# Substitutions in a minibinder against a bacterial target

The target was the bacterial protein annotated as RNA signal recognition particle 4.5S RNA.

Target sequence: MPKYVDGFVLPVPKKNLAAYFKMAKAASKVWRDHGALEYRECVGEDMKVKFGTPFPKQMNCKPSETVVFSWIVYKSRAHRDQVNAKVMKDPRIAEMCDEKNMPFDAKRMLYGGFSVAVEI

Starting minibinder sequence: GKMTRREARRELKRAQKAYVEKMEAAERRIREEGLSDEEAERLISEVYDTYGAPAEEAIHEIMSLLAS

Backbone model:
């Protein structure tokens, strides 16, 4: 059974990064408590590339925004689906959804699930 | 035509409840019937496709309404 990855790419206003990573840290604990193998949140650093389409360009980032690249790793597709169900009933997740404002615009988030085809 | 925050929270609760209940039922069946890993994976992914994906759509909707 191949490992499975949920991947996310989103613009985050620089002024909101502290709030974003506070939320991400809380979320990471919930996923890890329910058995996710890895949870990473990465802030864009080397984004001034001249070949291909840089993440900020594709995401239509303003100068005041940065790109965050995140992923969650699971043992398999089935494991991901089971973890997600447990996460969804976790009251810590309900608390996050009850917040008055999100530190990012969810409509601009790219996301999807990936089956691991190559690993060493 | 976007949903209100109240409507989105109601839909989220409904979708989450359905997904959680169906996943717990699938997990019980796997244990009680001793399904193979392959059979269990198929059952769990079918539960996700039917109930989990709509629940994730509901989460995305509420997060979108909370953005400022």
């Amino acid at each position: 059974m191949p490992k499975y990855v949920d991947g996310f790419v989103l613009p985050v206003p620089k002024k909101n990064l502290a709030a974003y990573f506070k939320m991400a840290k809380a979320a990471s604990k919930v996923w890890r408590d329910h058995g996710a193998l890895e949870y990473r949140e990465c802030v864009g650093e080397d984004m001034k590339v001249k070949f291909g389409t840089p993440f900020p360009k594709q995401m239509n980032c303003k100068p005041s925004e940065t790109v965050v690249f995140s992923w969650i790793v699971y043992k398999s597709r089935a494991h991901r689906d089971q973890v997600n169900a447990k996460v969804m009933k976790d009251p810590r997740i309900a608390e996050m959804c009850d917040e008055k404002n999100m530190p990012f615009d969810a409509k601009r988030m790219l996301y999807g699930g990936f089956s691991v085809a190559v690993e060493i | 035509g976007k949903m209100t925050r109240r409507e989105a929270r109601r839909e989220l609760k409904r979708a989450q409840k359905a997904y959680v209940e169906k996943m717990e039922a699938a997990e019980r069946r796997i244990r009680e019937e001793g399904l193979s890993d392959e059979e269990a994976e198929r059952l769990i992914s079918e539960v996700y496709d039917t109930y989990g994906a709509p629940a994730e759509e509901a989460i995305h909707e509420i997060m979108s309404l909370l953005a400022s």

All structures and binding outcomes here were computed, and they reflect the predicted quality of the interface without support from experiment.

1. The starting design served as the reference for H60F. In the binder's second helix, H60 lay against target A106 and hydrogen-bonded to its backbone. Predicted affinity was essentially unchanged, and the substitution was not kept. F60 rested on target Y111 instead, so the new aromatic contact may simply have offset what was lost at A106.

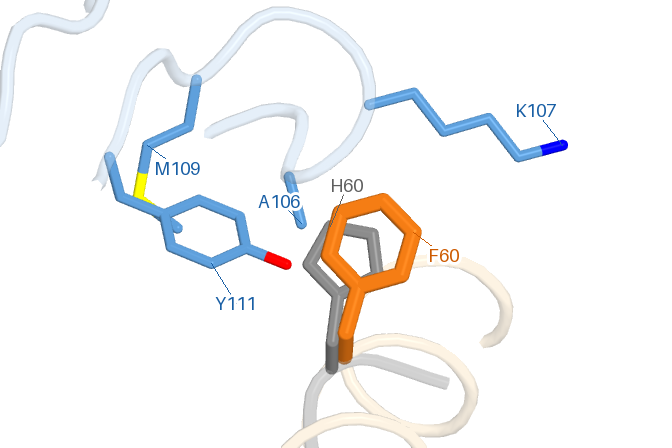
H60F near target A106, K107, M109 and Y111, with the old side chain in gray, the new one in orange and target residues in blue. The close-ups each come from a single predicted structure, whose polar contacts are dashed; the discussion ignores those that don't recur across predictions.

2. K2Y replaced a lysine in a binder loop that had no lasting contact with the target. Predicted binding stayed level, and K2 was retained. The tyrosine found no steady partner either, which probably explains why the change mattered so little.

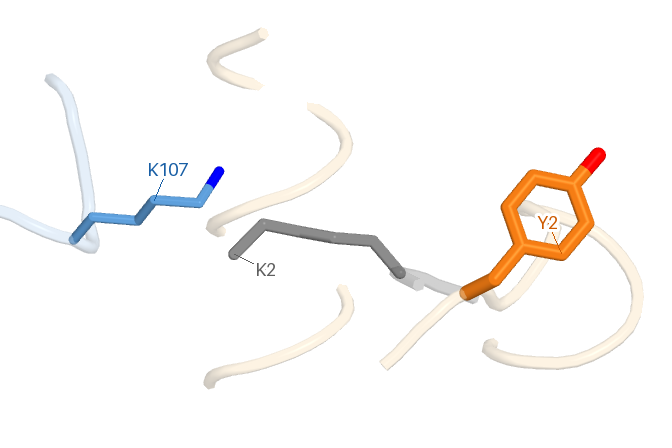
Binder substitution K2Y, shown with target K107.

3. I44T altered a second-helix residue that sat against A78, D81 and Q82 in a target helix. The substitution was predicted to weaken binding and was dropped. Threonine reached only A78, and binder E27 lost its hydrogen bond to target Q82, although binder Y19 gained one to target N84. The smaller, more polar side chain probably covered this patch less well.

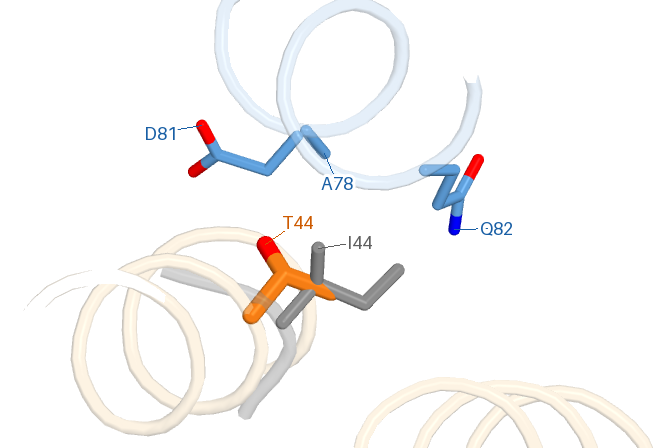
I44T beside target A78, D81 and Q82.

4. One turn farther along the binder, Y48N replaced a tyrosine that leaned on target R80 and D81. Predicted affinity fell sharply, and the reference stood. The binder could no longer be placed reliably on the target, so there were no trustworthy contacts to explain the loss.

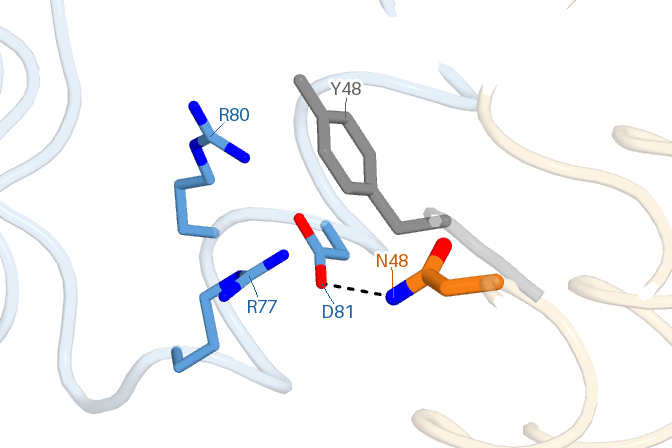
Y48N with target R77, R80 and D81.

5. In the binder's first helix, E27S shortened a glutamate that hydrogen-bonded to target Q82. This design was predicted to bind far more weakly and was set aside. Its position on the target was uncertain. Serine may be too short to reach Q82, and it also favors a helix less than glutamate does.

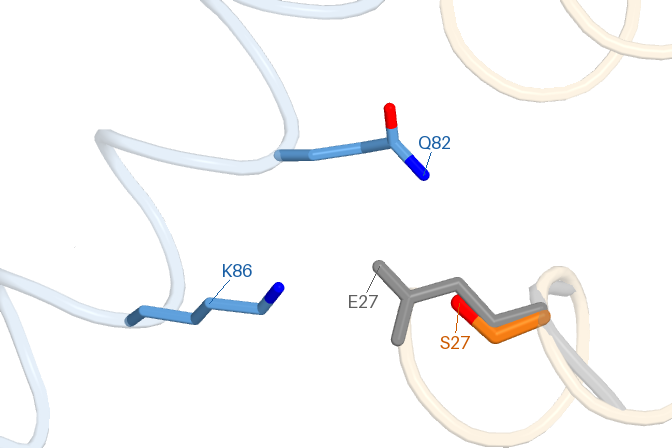
E27S overlaid on the reference pose, with target Q82 and K86.

6. Y19R changed a first-helix tyrosine that lay across target N84, A85 and M88 and hydrogen-bonded to the backbone of target D81. A steep fall in predicted affinity followed, so Y19 stayed. No dependable bound arrangement emerged. A flexible, charged arginine was probably a poor replacement for a flat ring over the nonpolar side chains of A85 and M88.

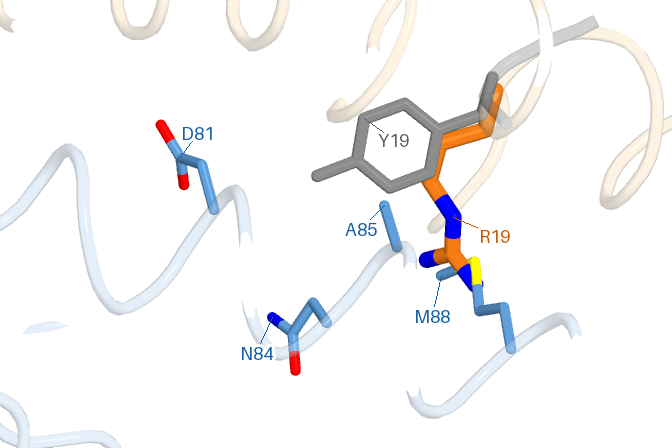
Y19R overlaid on the reference pose, with target D81, N84, A85 and M88.

7. Y48F removed the hydroxyl from the binder ring that rested on target R80 and D81. It made little difference to predicted binding and was not adopted. Phenylalanine kept both contacts, while binder E56 lost touch with target M88. The hydroxyl therefore appeared dispensable.

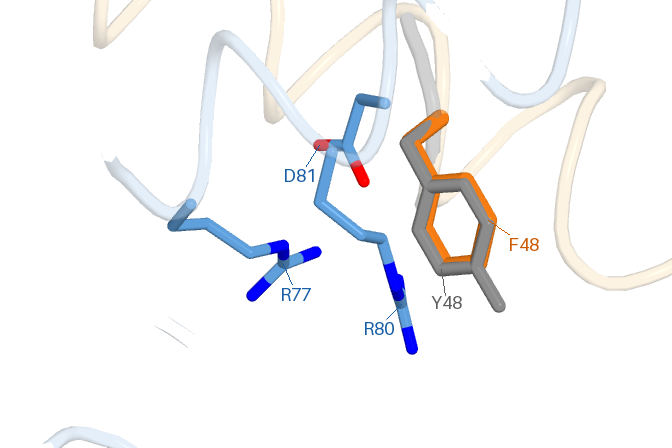
Y48F beside target R77, R80 and D81.

8. Y48G took away the same side chain entirely, ring included, from its place against target R80 and D81. Predicted affinity held steady, and the reference was unchanged. Glycine only grazed target R77 and D81. Binder E41 gained a hydrogen bond to the backbone of target A78, and binder E56 traded its contacts with target N84 and M88 for a salt bridge to R80. These adjustments may have compensated. Since glycine was tolerated, loss of the ring alone could not account for the result with asparagine.

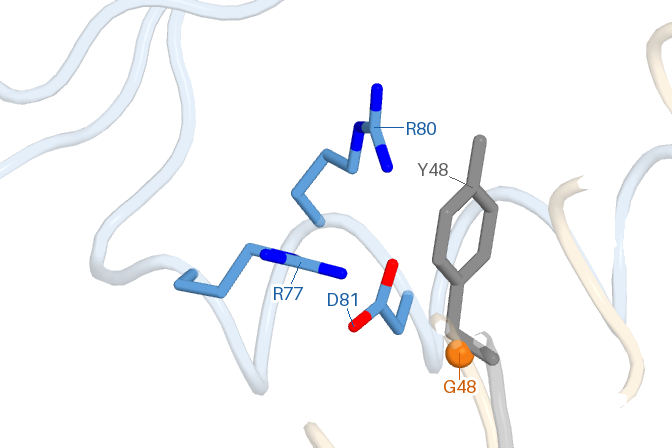
Y48G alongside target R77, R80 and D81.

9. I59L exchanged a second-helix isoleucine, in contact with target M88, for its isomer. The substitution was predicted to strengthen binding, and this design became the reference. L59 only brushed target M88 and C97, so the contacts did not explain the gain. Leucine's greater preference for helices may have contributed.

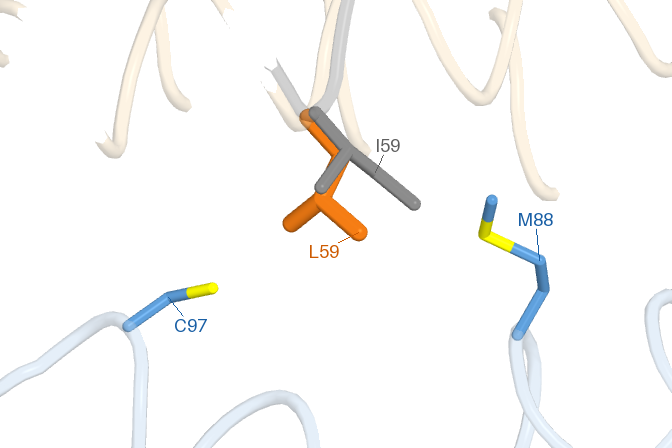
I59L with target M88 and C97.

10. With L59 in place, I44N put a polar amide where the binder's isoleucine met target A78, D81 and Q82. Predicted affinity dropped steeply, and the design was discarded. The complex had no well-defined arrangement. Burying an amide without suitable hydrogen-bond partners is costly, which may have been the difficulty here.

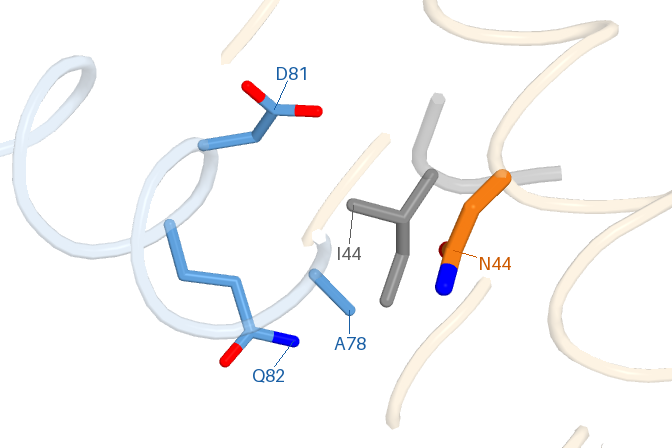
I44N near target A78, D81 and Q82.

11. I44K replaced the same isoleucine, lying on target A78, D81 and Q82, with a long, positively charged side chain. It was predicted to weaken binding greatly, and I44 again remained. The binder's placement was unreliable. Although lysine might in principle pair with D81, the site seemed to prefer compact, nonpolar bulk.

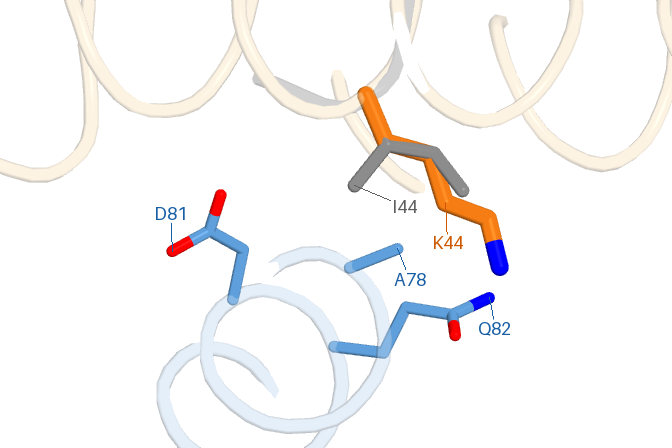
I44K overlaid on the reference pose, with target A78, D81 and Q82.

12. I44T was then made in the reference carrying L59, where I44 still touched target A78, D81 and Q82. Predicted affinity fell, and the substitution was rejected. As before, threonine met only A78, and the hydrogen bond from binder E27 to target Q82 disappeared. New contacts from binder D37 and E41 to target M1 and R77, respectively, apparently could not make up the difference.

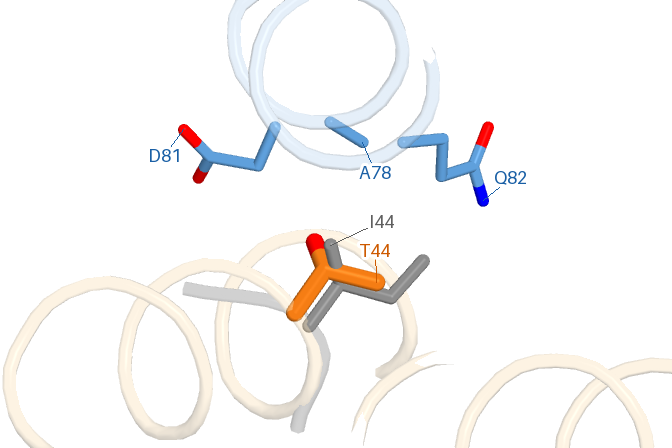
I44T in the binder carrying L59, with target A78, D81 and Q82.

13. H60F was also repeated alongside L59, replacing the histidine that touched target A106 and bonded to its backbone. This time predicted affinity rose, and the design became the reference. F60 lay against M109 in a target loop as well as Y111 in a target strand. Binder S64 gained a hydrogen bond to target D105, and binder A67 settled against that same residue. The neighboring leucine may have let this end of the helix seat differently, making a previously neutral substitution useful.

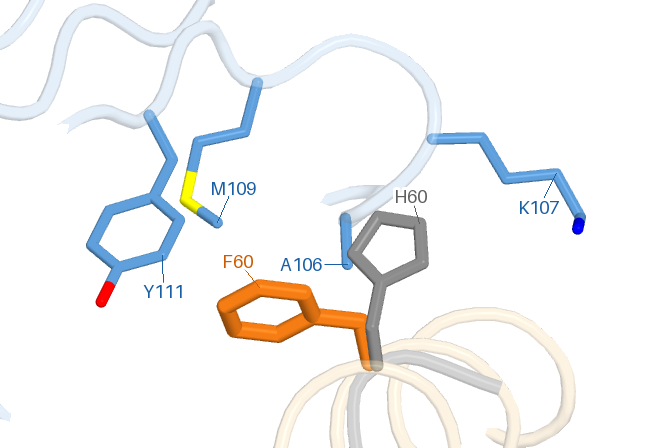
H60F in the binder carrying L59, with target A106, K107, M109 and Y111.

14. Y19F removed the hydroxyl of the binder tyrosine that bonded to the backbone of target D81 and covered target N84, A85 and M88. Predicted binding was about the same, so the tyrosine was kept. F19 preserved the ring contacts, though the bond to D81 was lost, as was that from binder E56 to target N84. Taken with Y19R, this suggested that the ring mattered more than its hydroxyl.

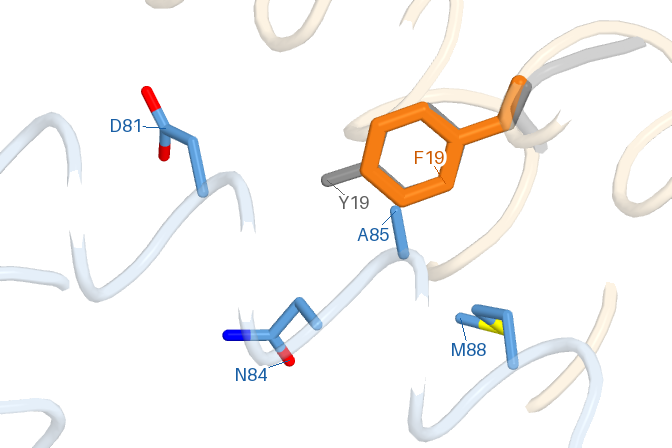
Y19F beside target D81, N84, A85 and M88.

15. E56F replaced a second-helix glutamate that hydrogen-bonded to target N84 and touched target M88. Binding was predicted to strengthen, and F56 joined L59 and F60 in the reference. The ring contacted N84 and M88 and also reached target W31. Binder L59 now met target I93, and binder Y19 gained a hydrogen bond to the backbone of target A85. This largely hydrophobic patch probably suited an aromatic ring better than a carboxylate.

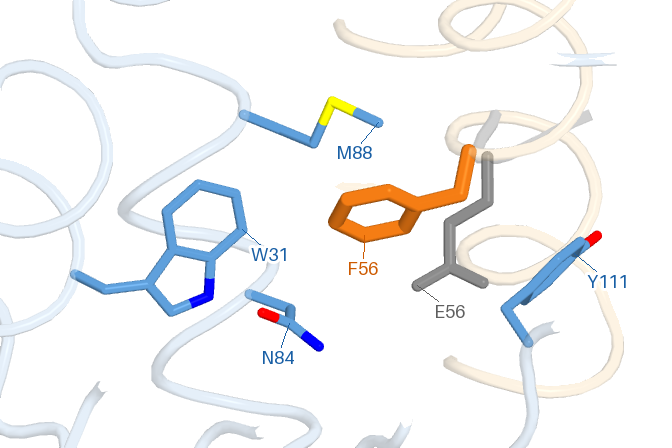
E56F with target W31, N84, M88 and Y111.

16. F60D introduced a short, acidic side chain where the binder's ring lay on target M109 and Y111. Predicted affinity declined, and F60 was retained. Aspartate made only glancing contact with target A106 and M109. Binder F56 lost target W31, and binder S64 and A67 lost target D105, while binder M63 gained target A106. The ring at position 60 thus seemed to support neighboring contacts as well as its own.

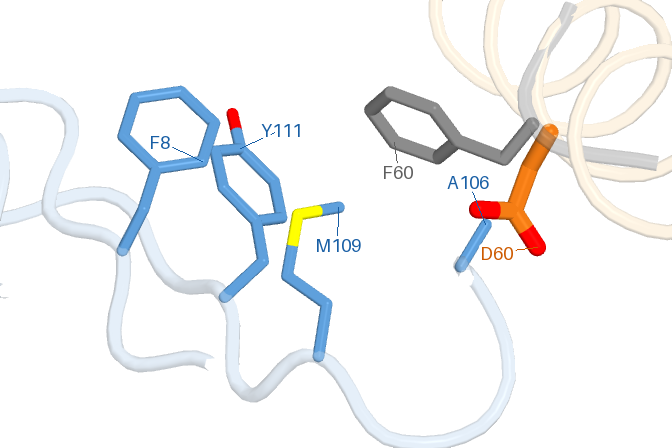
F60D near target F8, A106, M109 and Y111.

17. A55W enlarged a second-helix alanine that only just reached target M88. The substitution was predicted to weaken binding severely and was not carried forward. Tryptophan pressed against target M88 and I93, and binder V20 and M63 gained contacts with target M88 and A106, respectively. However, binder Y19 lost its contact with target N84 and its bond to the A85 backbone, and binder F56 parted from target W31. The bulky indole probably crowded these rings out of position.

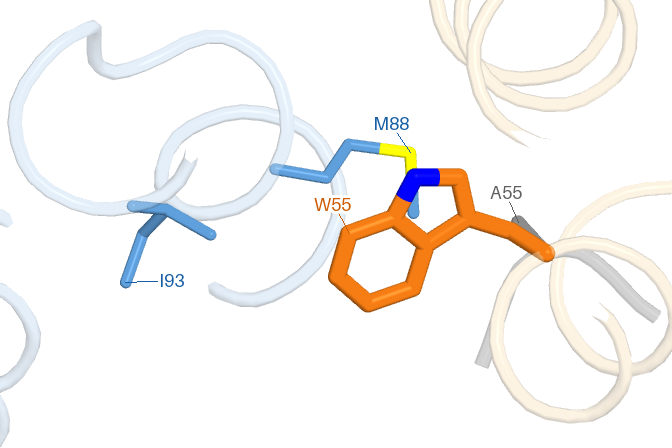
A55W beside target M88 and I93.

The best design overall was design 15, which carried E56F/I59L/H60F and was predicted to bind far more strongly than the starting design.

Final sequence: GKMTRREARRELKRAQKAYVEKMEAAERRIREEGLSDEEAERLISEVYDTYGAPAFEALFEIMSLLAS

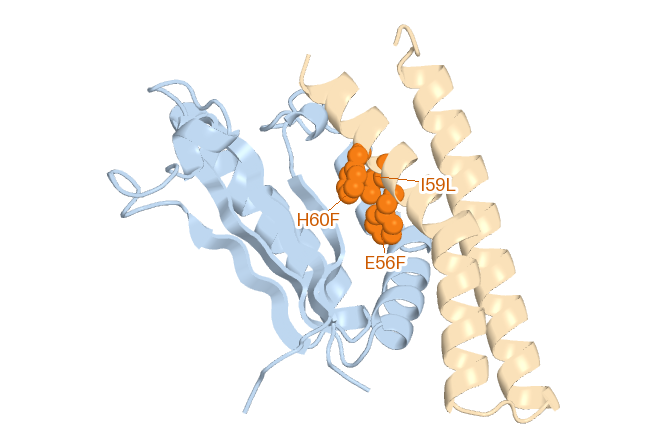
The whole final complex, with the target in pale blue, the binder in pale orange and the side chains that differ from the start as orange spheres.

For this target, the predictions favored a nonpolar face along the binder's second helix: phenylalanine at 56 against target W31, N84 and M88, leucine at 59 against target M88 and I93, and phenylalanine at 60 against target M109 and Y111. F60 helped only once L59 was present. Along the target helix spanning A78 to M88, they favored an aromatic ring at binder position 19, isoleucine at 44, and glutamate at 27 within reach of target Q82. Salt bridges from binder R9, E24 and D49 to target D98, K89 and R77, respectively, also appeared in the modelled interface, but their importance was not tested.

The predictions disfavored polar or charged side chains at binder position 44, arginine at 19, serine at 27, aspartate at 60 and tryptophan in place of the small alanine at 55. Position 48 accepted tyrosine, phenylalanine or glycine, but not asparagine. Added hydrophobic bulk raised predicted affinity where it reached new nonpolar surface while leaving the neighboring aromatic contacts intact.